User: The target is a RidA family protein from Burkholderiaceae.

Target sequence: MSEISRIGARGSRVVKHGNTLYIGGQTATDLDGGITVQARQALEKVDRLLALADSGRTKVLSATLWLKSMSDYQAMNAVWDEWIDQDHPPVRCCGAVEMADPRMLFEVIVTAAI

Starting antibody Fv, with heavy (HC) and light (LC) chains each numbered sequentially: VH: EVQLVESGGGLVKPGGSLKLSCTASGFTFSKYAMSWVRQTPEKRLEWVAFINSDGSNSYYPDTVKGRFTISRDNAENTLYLQMSSLKSEDTAIYYCARNEDTTIYYWGLGTTLTVSS VL: DIQMTQSPSSLSASLGGRVTITCKASQDIYDRLAWYQHKPGKGPRLLIHYTSFLVPGIPSRFSGSGSGRDYSFSISNLEPEDVATYYCLQDYYLYSFGAGTKLELK

Computed backbone of the complex, before any changes:
Amino acid sequence: MSEISRIGARGSRVVKHGNTLYIGGQTATDLDGGITVQARQALEKVDRLLALADSGRTKVLSATLWLKSMSDYQAMNAVWDEWIDQDHPPVRCCGAVEMADPRMLFEVIVTAAI
Amino acid sequence: EVQLVESGGGLVKPGGSLKLSCTASGFTFSKYAMSWVRQTPEKRLEWVAFINSDGSNSYYPDTVKGRFTISRDNAENTLYLQMSSLKSEDTAIYYCARNEDTTIYYWGLGTTLTVSS
Amino acid sequence: DIQMTQSPSSLSASLGGRVTITCKASQDIYDRLAWYQHKPGKGPRLLIHYTSFLVPGIPSRFSGSGSGRDYSFSISNLEPEDVATYYCLQDYYLYSFGAGTKLELK
């Protein structure tokens, strides 16, 4: 039976099972900023969680991207395209979602290999 | 050096409309989210509107949603609050405030709105 | 919606004394709590943010502490200029203020 391990201080932010990481949704700390600021901060948090589990951007398998408004889609994609490894792009979906806090513009949910 | 100067307050009948302005100086206005906060006659502070730094996102509590509109003109360093369908419970001192690190940081001196028959 | 319960509603204390004001949140706010001083005819002034971090220029006789749902604010060595109303604010989910505490000197 595969071992399940968990990483996080305030509940599970990363769950490891076998060779797969499940990273809970990440949002920016600075909710005062526009989409570029918020997307960069959220992806920086993903980087830190990947590193804690000895993973990295090249091992991201899937990403779900939530936007408050699809009007931010092109600006968000500019941040995303800078962030991903161009030789190892994950599968991806993006949609508009009512966010948990109305100041939030972006949330990213990631699975990754170890 | 940070200065926020509100204007446009006054006496309005119930159901009326009024637009508040806030002129900002001493900082790069377009880099900061802004809020409107009011102090009621009972001395309670109530947040009434938020707008992010580039004006792309704004939000309101249910008490004013649909009646109040926050907007900003980053070229003129000015924040606005358009209020309509005013009620007696909207009587308050209205403060313009600059957000920083997601908190409400610097406040103006306020402008008074009175809604009465 | 996060409700902030601030107590007491008023205080009377002597010069040089110490007072403590509390705020309790209806849920965990993860240290996202600020304290403001408000004097008539002026805008509120931020004293402390993120529970315990003094804003530059605020005297060290002001302090804050707490975690989870329970937060405290203290003023030591009370001075006449400390006569004001004090408010807490959570900014974890939108913005909610405490009801305020009016401080007077005896």
């Amino acid at each position: 039976m595969s071992e399940i391990s968990r990483i996080g201080a305030r509940g599970s932010r990363v769950v490891k099972h076998g060779n797969t990481l499940y990273i809970g949704g990440q949002t920016a700390t600075d909710l005062d900023g526009g989409i570029t600021v918020q997307a960069r901060q959220a992806l920086e948090k993903v980087d830190r969680l990947l590193a804690l589990a000895d993973s990295g951007r090249t091992k991201v398998l899937s990403a779900t991207l939530w936007l408050k408004s699809m009007s931010d889609y092109q600006a968000m994609n500019a941040v995303w395209d800078e962030w991903i490894d161009q030789d190892h792009p994950p599968v991806r979906c993006c949609g508009a979602v009512e966010m948990a806090d109305p100041r939030m513009l972006f949330e990213v949910i990631v699975t990754a290999a170890i | 050096e940070v200065q926020l100067v509100e204007s446009g307050g006054g006496l309005v009948k119930p159901g009326g409309s009024l637009k508040l302005s806030c002129t900002a100086s001493g900082f790069t206005f377009s880099k900061y989210a802004m809020s409107w906060v009011r102090q009621t006659p009972e001395k309670r502070l109530e947040w009434v509107a938020f707008i992010n730094s580039d004006g792309s996102n704004s939000y309101y509590p249910d008490t004013v949603k649909g009646r109040f509109t926050i907007s900003r003109d980053n070229a003129e360093n000015t924040l606005y609050l358009q209020m309509s369908s005013l009620k007696s419970e909207d009587t308050a001192i209205y403060y313009c405030a600059r957000n920083e690190d997601t908190t409400i940081y610097y406040w103006g001196l306020g402008t008074t709105l009175t809604v009465s028959s | 919606d996060i409700q902030m319960t601030q107590s007491p509603s008023s205080l009377s204390a002597s010069l040089g004394g110490r007072v403590t004001i509390t705020c309790k949140a209806s849920q965990d706010i993860y240290d996202r709590l600020a304290w403001y001083q408000h004097k008539p005819g002026k805008g509120p002034r931020l004293l402390i943010h993120y529970t315990s971090f003094l804003v530059p220029g605020i005297p060290s006789r002001f302090s804050g502490s707490g975690s989870g749902r329970d937060y405290s604010f203290s003023i030591s060595n009370l001075e006449p200029e400390d006569v004001a109303t004090y408010y807490c604010l959570q900014d974890y989910y939108l913005y909610s203020f405490g009801a305020g505490t009016k401080l007077e000197l005896k």

Advisor: All structures here, and all judgments of whether binding rises, falls or holds, are computed rather than measured.

User: Does HC K31→E leave the binder's affinity intact?

Advisor: HC K31, in CDR-H1, has no steady contact with the target. Predicted affinity actually increases, and this candidate becomes the running best. The glutamate makes no steady contact either, though LC Y30 gains a hydrogen bond to target R10. The contacts don't clearly explain the improvement.

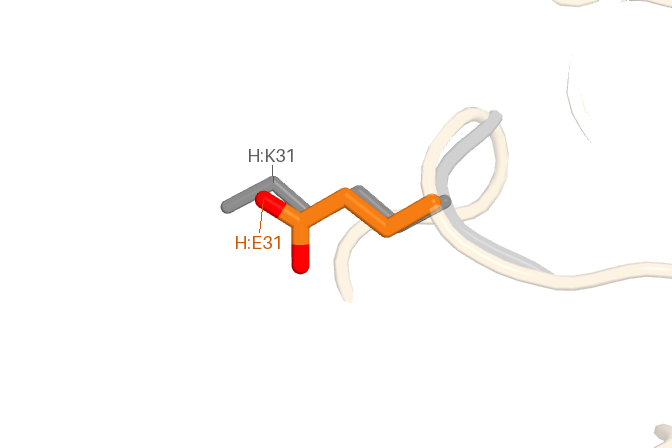
HC K31→E is shown with the old side chain gray and the new one orange; target residues, otherwise blue, are too distant to appear. Throughout, dashed lines are the polar contacts of just the one model drawn; a bond that most other predictions lack is treated as absent in the text.

User: I'm deciding whether to order HC N99→R with LC Y93→D. Does it bind better or worse than the running best?

Advisor: HC N99 in CDR-H3 grazes target D32, while LC Y93 in CDR-L3 rests against target D101 and P102. Predicted binding is far worse, so neither substitution is kept. No reliable pose emerges, and the blame can't be assigned to either one.

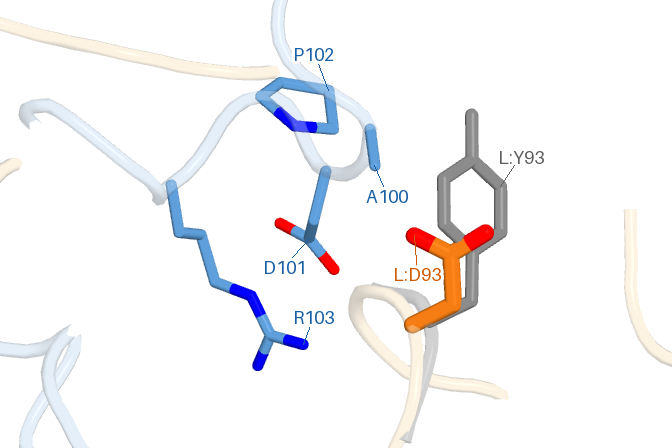
LC Y93→D is overlaid on the earlier pose beside target A100, D101, P102 and R103.

User: How would you describe the impact of HC F50→R?

Advisor: HC F50, in CDR-H2, lies against target R103. The predicted impact is strongly negative, so phenylalanine stays. The complex can't be modelled confidently, but replacing an aromatic surface with a positive charge next to an arginine is plausibly unfavorable.

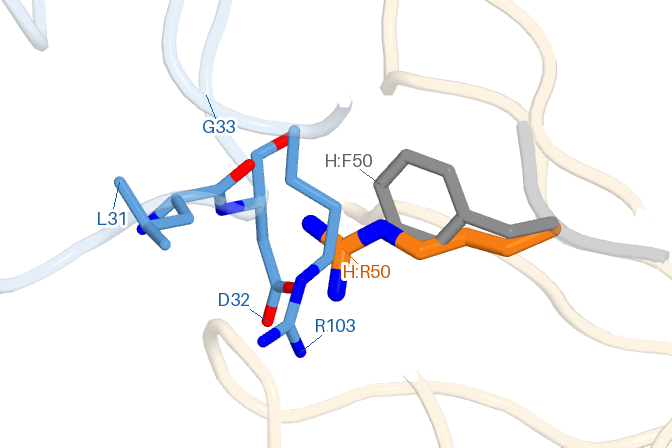
HC F50→R is overlaid on the earlier pose near target L31, D32 and R103.

User: What happens to binding with HC T102→L?

Advisor: HC T102, in CDR-H3, hydrogen-bonds to the backbone of target T29 and L31, packs against L31, and bonds to target D32 through its own backbone. Predicted binding falls sharply, and threonine is retained. There is no dependable pose, but leucine is bulkier and lacks the hydroxyl that probably anchors this target loop.

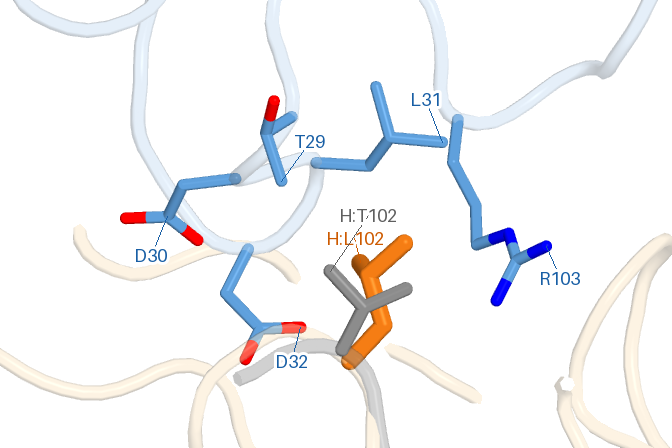
HC T102→L is placed on the earlier pose with target T29, D30, L31 and D32.

User: I'm worried LC Y30→L might wreck binding. Should I be?

Advisor: LC Y30, in CDR-L1, touches target R10 and hydrogen-bonds to it. No, predicted binding is about the same, and the running best stands. Leucine makes no steady target contact, which suggests the R10 interaction contributes little.

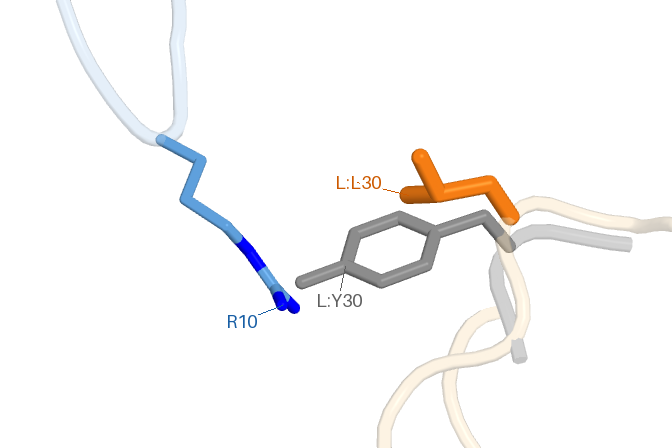
LC Y30→L is shown with target R10.

User: True or false: HC E100→K with LC Y93→H makes a weaker binder.

Advisor: HC E100 in CDR-H3 only brushes target D32, and LC Y93 lies against target D101 and P102. False; computed binding hardly shifts, and the pair isn't carried forward. The lysine still just skims D32, while histidine contacts target D101 and hydrogen-bonds to it, giving up the P102 packing. A polar contact may be compensating for lost packing, though the two substitutions could also offset each other.

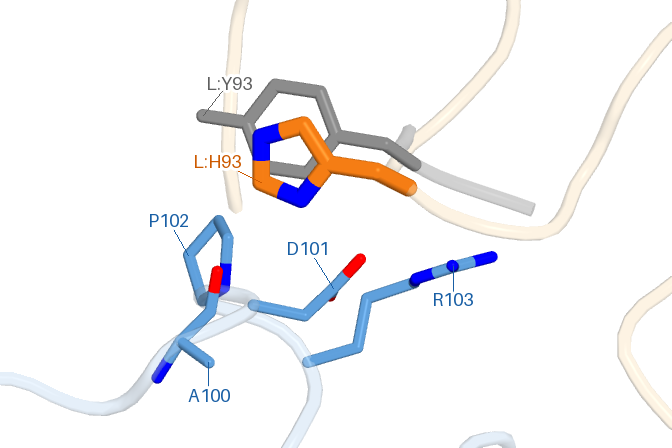
LC Y93→H appears beside target A100, D101, P102 and R103.

User: Does LC D91→E with LC Y93→N leave affinity intact?

Advisor: Both sit in CDR-L3, where the backbone of D91 hydrogen-bonds to target R103 and Y93 covers target D101 and P102. No, predicted affinity drops steeply, and both are discarded. With no trustworthy pose, the cause is unclear; either substitution might disturb the loop that holds R103.

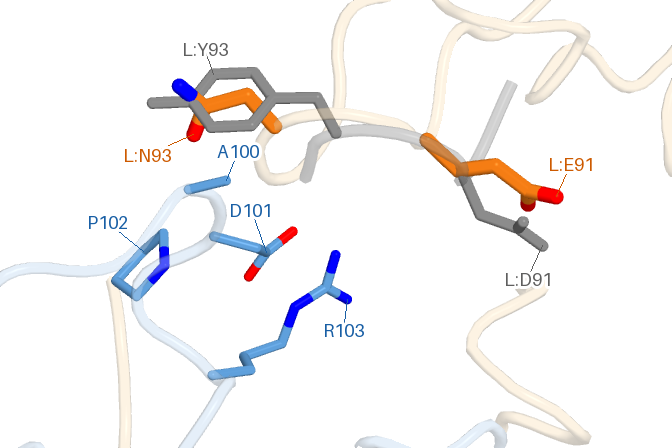
LC D91→E and LC Y93→N are shown with target A100 through R103.

User: Suppose I order HC F50→Y. Is it better or worse than the running best?

Advisor: The HC F50 ring leans on target R103. The candidate is predicted to be much worse and is set aside. Tyrosine keeps that packing and adds a hydrogen bond to target D32, which also gains contacts with HC N52 and S53. However, HC T102 loses its bond to the target T29 backbone, LC L94 its backbone bond to target D101, and LC Y95 its packing against R103. Making room for the hydroxyl seems to unsettle contacts on both chains.

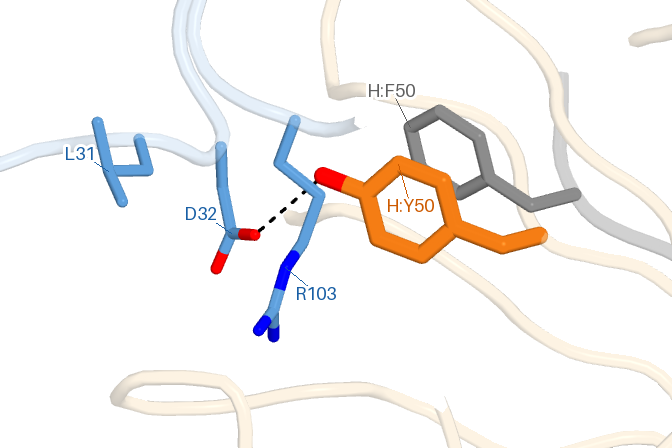
HC F50→Y is shown among target L31, D32 and R103.

User: How would you describe the effect of HC F50→L?

Advisor: This replaces the same ring beside target R103. The computed effect is severely negative, so the running best is unchanged. No convincing pose is found. With arginine, tyrosine and leucine all faring badly, the site appears to need a flat, nonpolar ring with nothing added.

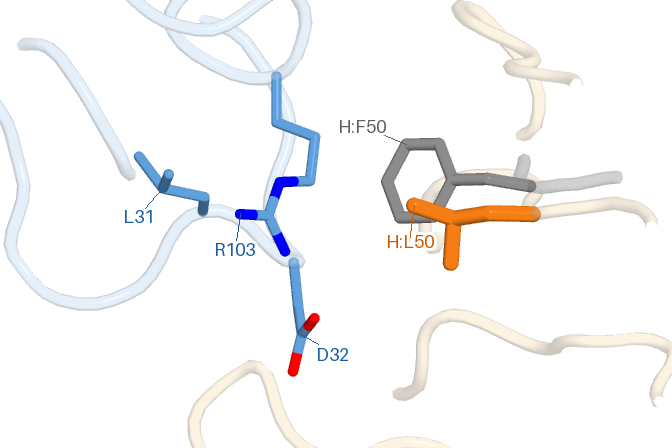
HC F50→L appears with target L31, D32 and R103.

User: What happens to binding in the LC L94→E candidate?

Advisor: LC L94, in CDR-L3, packs against target P102 and makes a backbone hydrogen bond to target D101. Binding is expected to go far down, so leucine stays. Glutamate still touches P102, but the hydrogen bond is gone. Its negative charge is probably unwelcome so close to the target's aspartate.

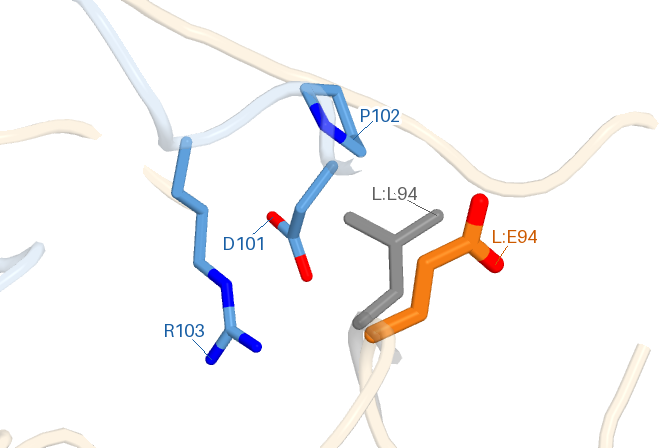
LC L94→E is shown next to target D101, P102 and R103.

User: Should I worry that HC A33→G with HC S53→A might wreck binding?

Advisor: HC A33 in CDR-H1 sits against target D32, and HC S53 in CDR-H2 shares a backbone-to-backbone hydrogen bond with it. No, the pair is predicted to enhance binding, and it joins HC K31→E in the running best.

Glycine scarcely reaches D32, and alanine keeps the backbone bond. HC N52 and N99 now pack against D32, with N99 also hydrogen-bonding to it, while LC Y30 loses its bond to target R10. Smaller side chains may let the aspartate settle between the asparagines, though neither substitution can be credited alone.

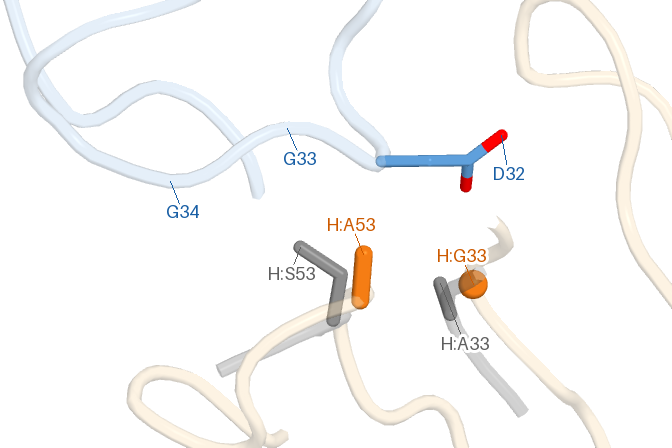
HC A33→G and HC S53→A are shown with target D32, G33 and G34.

User: True or false: HC G33→S with HC N52→V weakens binding.

Advisor: HC G33 lightly touches target D32, and HC N52, in CDR-H2, packs against it. True; modelled binding is far weaker, and neither is adopted. The pose is uncertain. Serine might crowd the aspartate, or valine might deprive it of a polar neighbor, but the effects can't be separated.

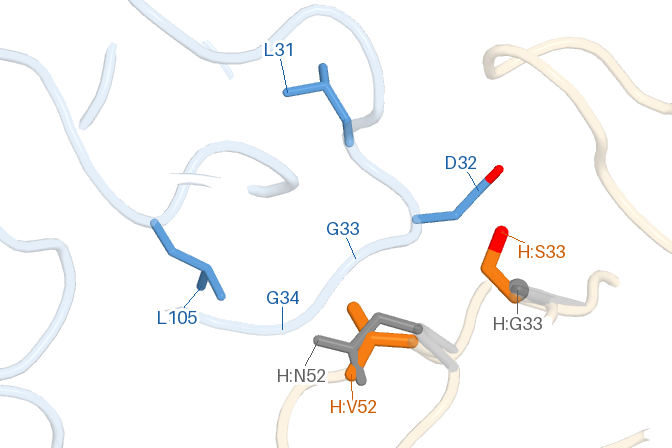
HC G33→S and HC N52→V are overlaid on the earlier pose near target L31, D32, G33 and L105.

User: Is affinity intact after HC D101→N?

Advisor: HC D101, in CDR-H3, makes only glancing contact with target D32. Predicted affinity in fact rises, making this the running best. The asparagine brushes target T29, D30 and D32, and LC L94 gains a backbone hydrogen bond to target R103. Removing a negative charge near two target aspartates probably eases repulsion while preserving side-chain shape.

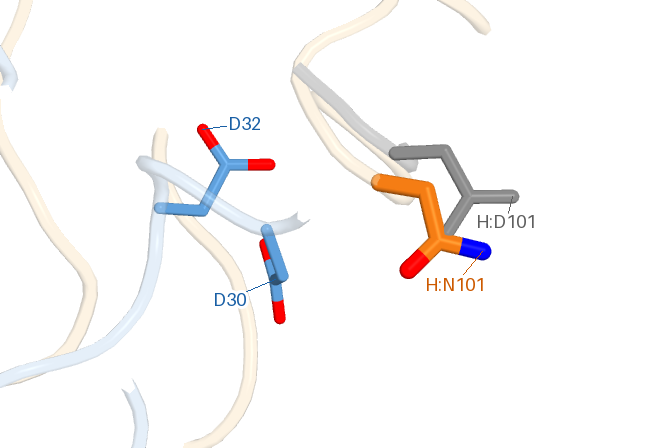
HC D101→N is shown beside target D30 and D32.

User: I'm considering ordering HC N57→D. Better or worse than the running best?

Advisor: HC N57, in CDR-H2, hydrogen-bonds to target K68 and the backbone of target P102, and packs against target K68 and L105. Far worse, by prediction, so asparagine remains. Aspartate keeps the packing and forms a salt bridge with K68, but the P102 bond disappears, as does HC N52's packing against target D32. Aspartate cannot donate a hydrogen bond to a backbone carbonyl as an amide can, and the salt bridge apparently doesn't compensate.

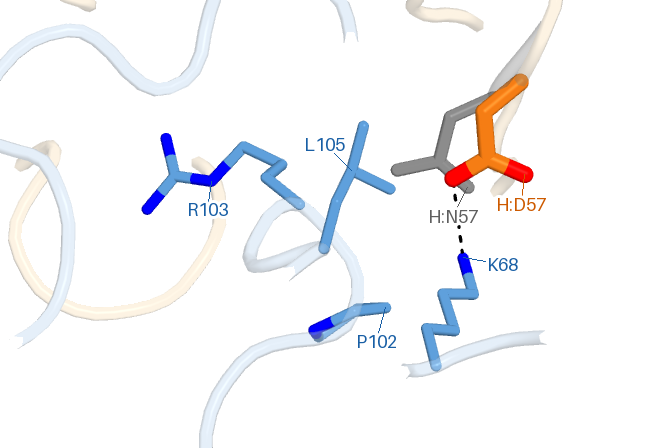
HC N57→D is shown among target K68, P102, R103 and L105.

User: What impact would you expect from HC N52→D with HC E100→Y?

Advisor: HC N52 rests against target D32, which HC E100 only skims. The expected impact is strongly negative, and the pair is dropped. No reliable pose is available. A new carboxylate beside D32 could repel it, but this candidate alone can't show which substitution is responsible.

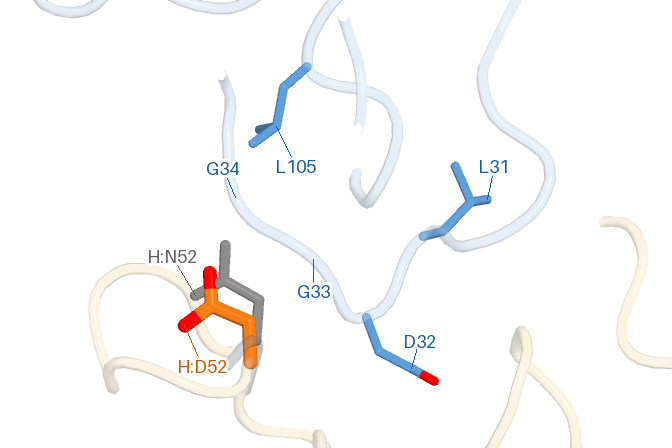
HC N52→D, from this pair, is shown with target L31, D32, G33 and L105.

User: What happens with HC N52→D alone?

Advisor: Now only the asparagine packed against target D32 changes. Predicted binding again plunges, leaving the running best in place. This pose is also unresolved, but the substitution evidently does harm without HC E100→Y. Repulsion between the two aspartates is the likely reason.

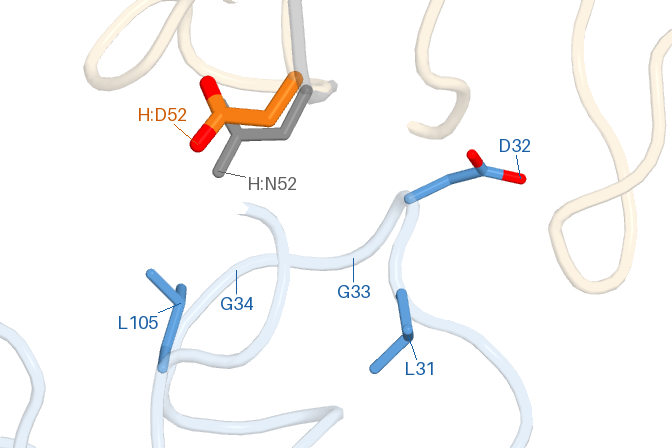
HC N52→D alone is shown with target L31, D32, G33 and L105.

User: I'm worried about what HC N57→K might do to binding. Should I be?

Advisor: HC N57 links target K68 with the target P102 backbone and also lies against target L105. Yes, binding is predicted to worsen greatly, so the substitution isn't kept. Lysine retains the L105 contact and reaches target D72 for a salt bridge, but makes neither original hydrogen bond.

HC Y59 picks up contacts with target K68, R103 and the P102 backbone. Meanwhile, LC Y92 and L94 lose their backbone bonds to R103, and HC N52 no longer packs against target D32. Since either charge at HC 57 gains a salt bridge yet fares badly, the short neutral amide probably fits best.

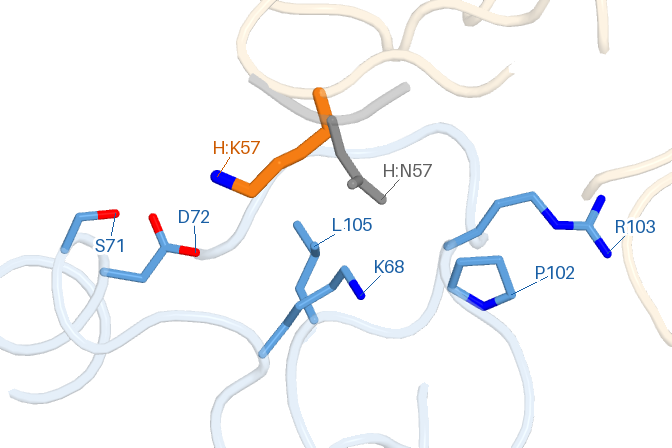
HC N57→K is shown with target K68, D72, P102, R103 and L105.

User: Which design is best overall, and what does this target want from a binder?

Advisor: The best carries HC K31→E, A33→G, S53→A and D101→N. It is predicted to bind far better than the starting design, with a confidently modelled interface.

Final sequence: VH: EVQLVESGGGLVKPGGSLKLSCTASGFTFSEYGMSWVRQTPEKRLEWVAFINADGSNSYYPDTVKGRFTISRDNAENTLYLQMSSLKSEDTAIYYCARNENTTIYYWGLGTTLTVSS VL: DIQMTQSPSSLSASLGGRVTITCKASQDIYDRLAWYQHKPGKGPRLLIHYTSFLVPGIPSRFSGSGSGRDYSFSISNLEPEDVATYYCLQDYYLYSFGAGTKLELK

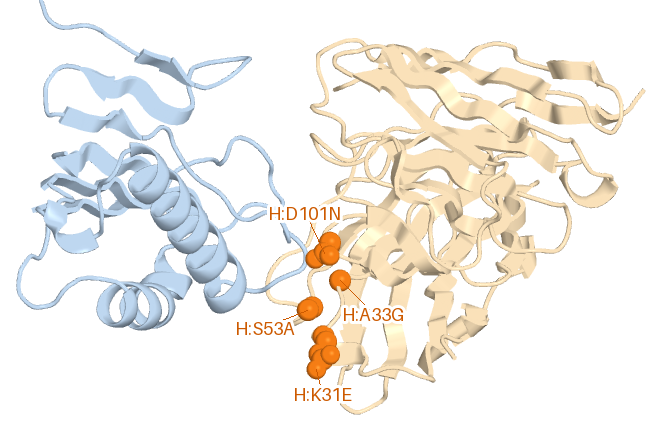
The whole final complex is shown with the target pale blue, the binder pale orange and side chains that differ from the start as orange spheres.

The predictions favor a binder that grips two target loops, one around D32 and one around R103. At the first, they favor threonine at HC 102 to hydrogen-bond with the target backbone, and neutral amides at HC 52 and 99 against D32. Glycine at HC 33 and alanine at HC 53 help as a pair, and asparagine is preferred to aspartate at HC 101.

At the second, they favor phenylalanine at HC 50, touching both R103 and D32, and asparagine at HC 57, bridging target K68 and the P102 backbone. CDR-L3 holds R103 through the backbones of LC D91, Y92 and L94 and the side chain of LC Y95, while LC L94 and HC Y59 pack against target P102.

There appears to be more freedom at LC 30, and HC E100→K with LC Y93→H is tolerated. Glutamate at HC 31 is favored without a clear structural reason. The predictions argue against acidic side chains at HC 52 or LC 94, either charge at HC 57, leucine at HC 102, and arginine, leucine or even tyrosine at HC 50. They favor preserving the existing hydrogen-bond network over adding a new bond or salt bridge at its expense.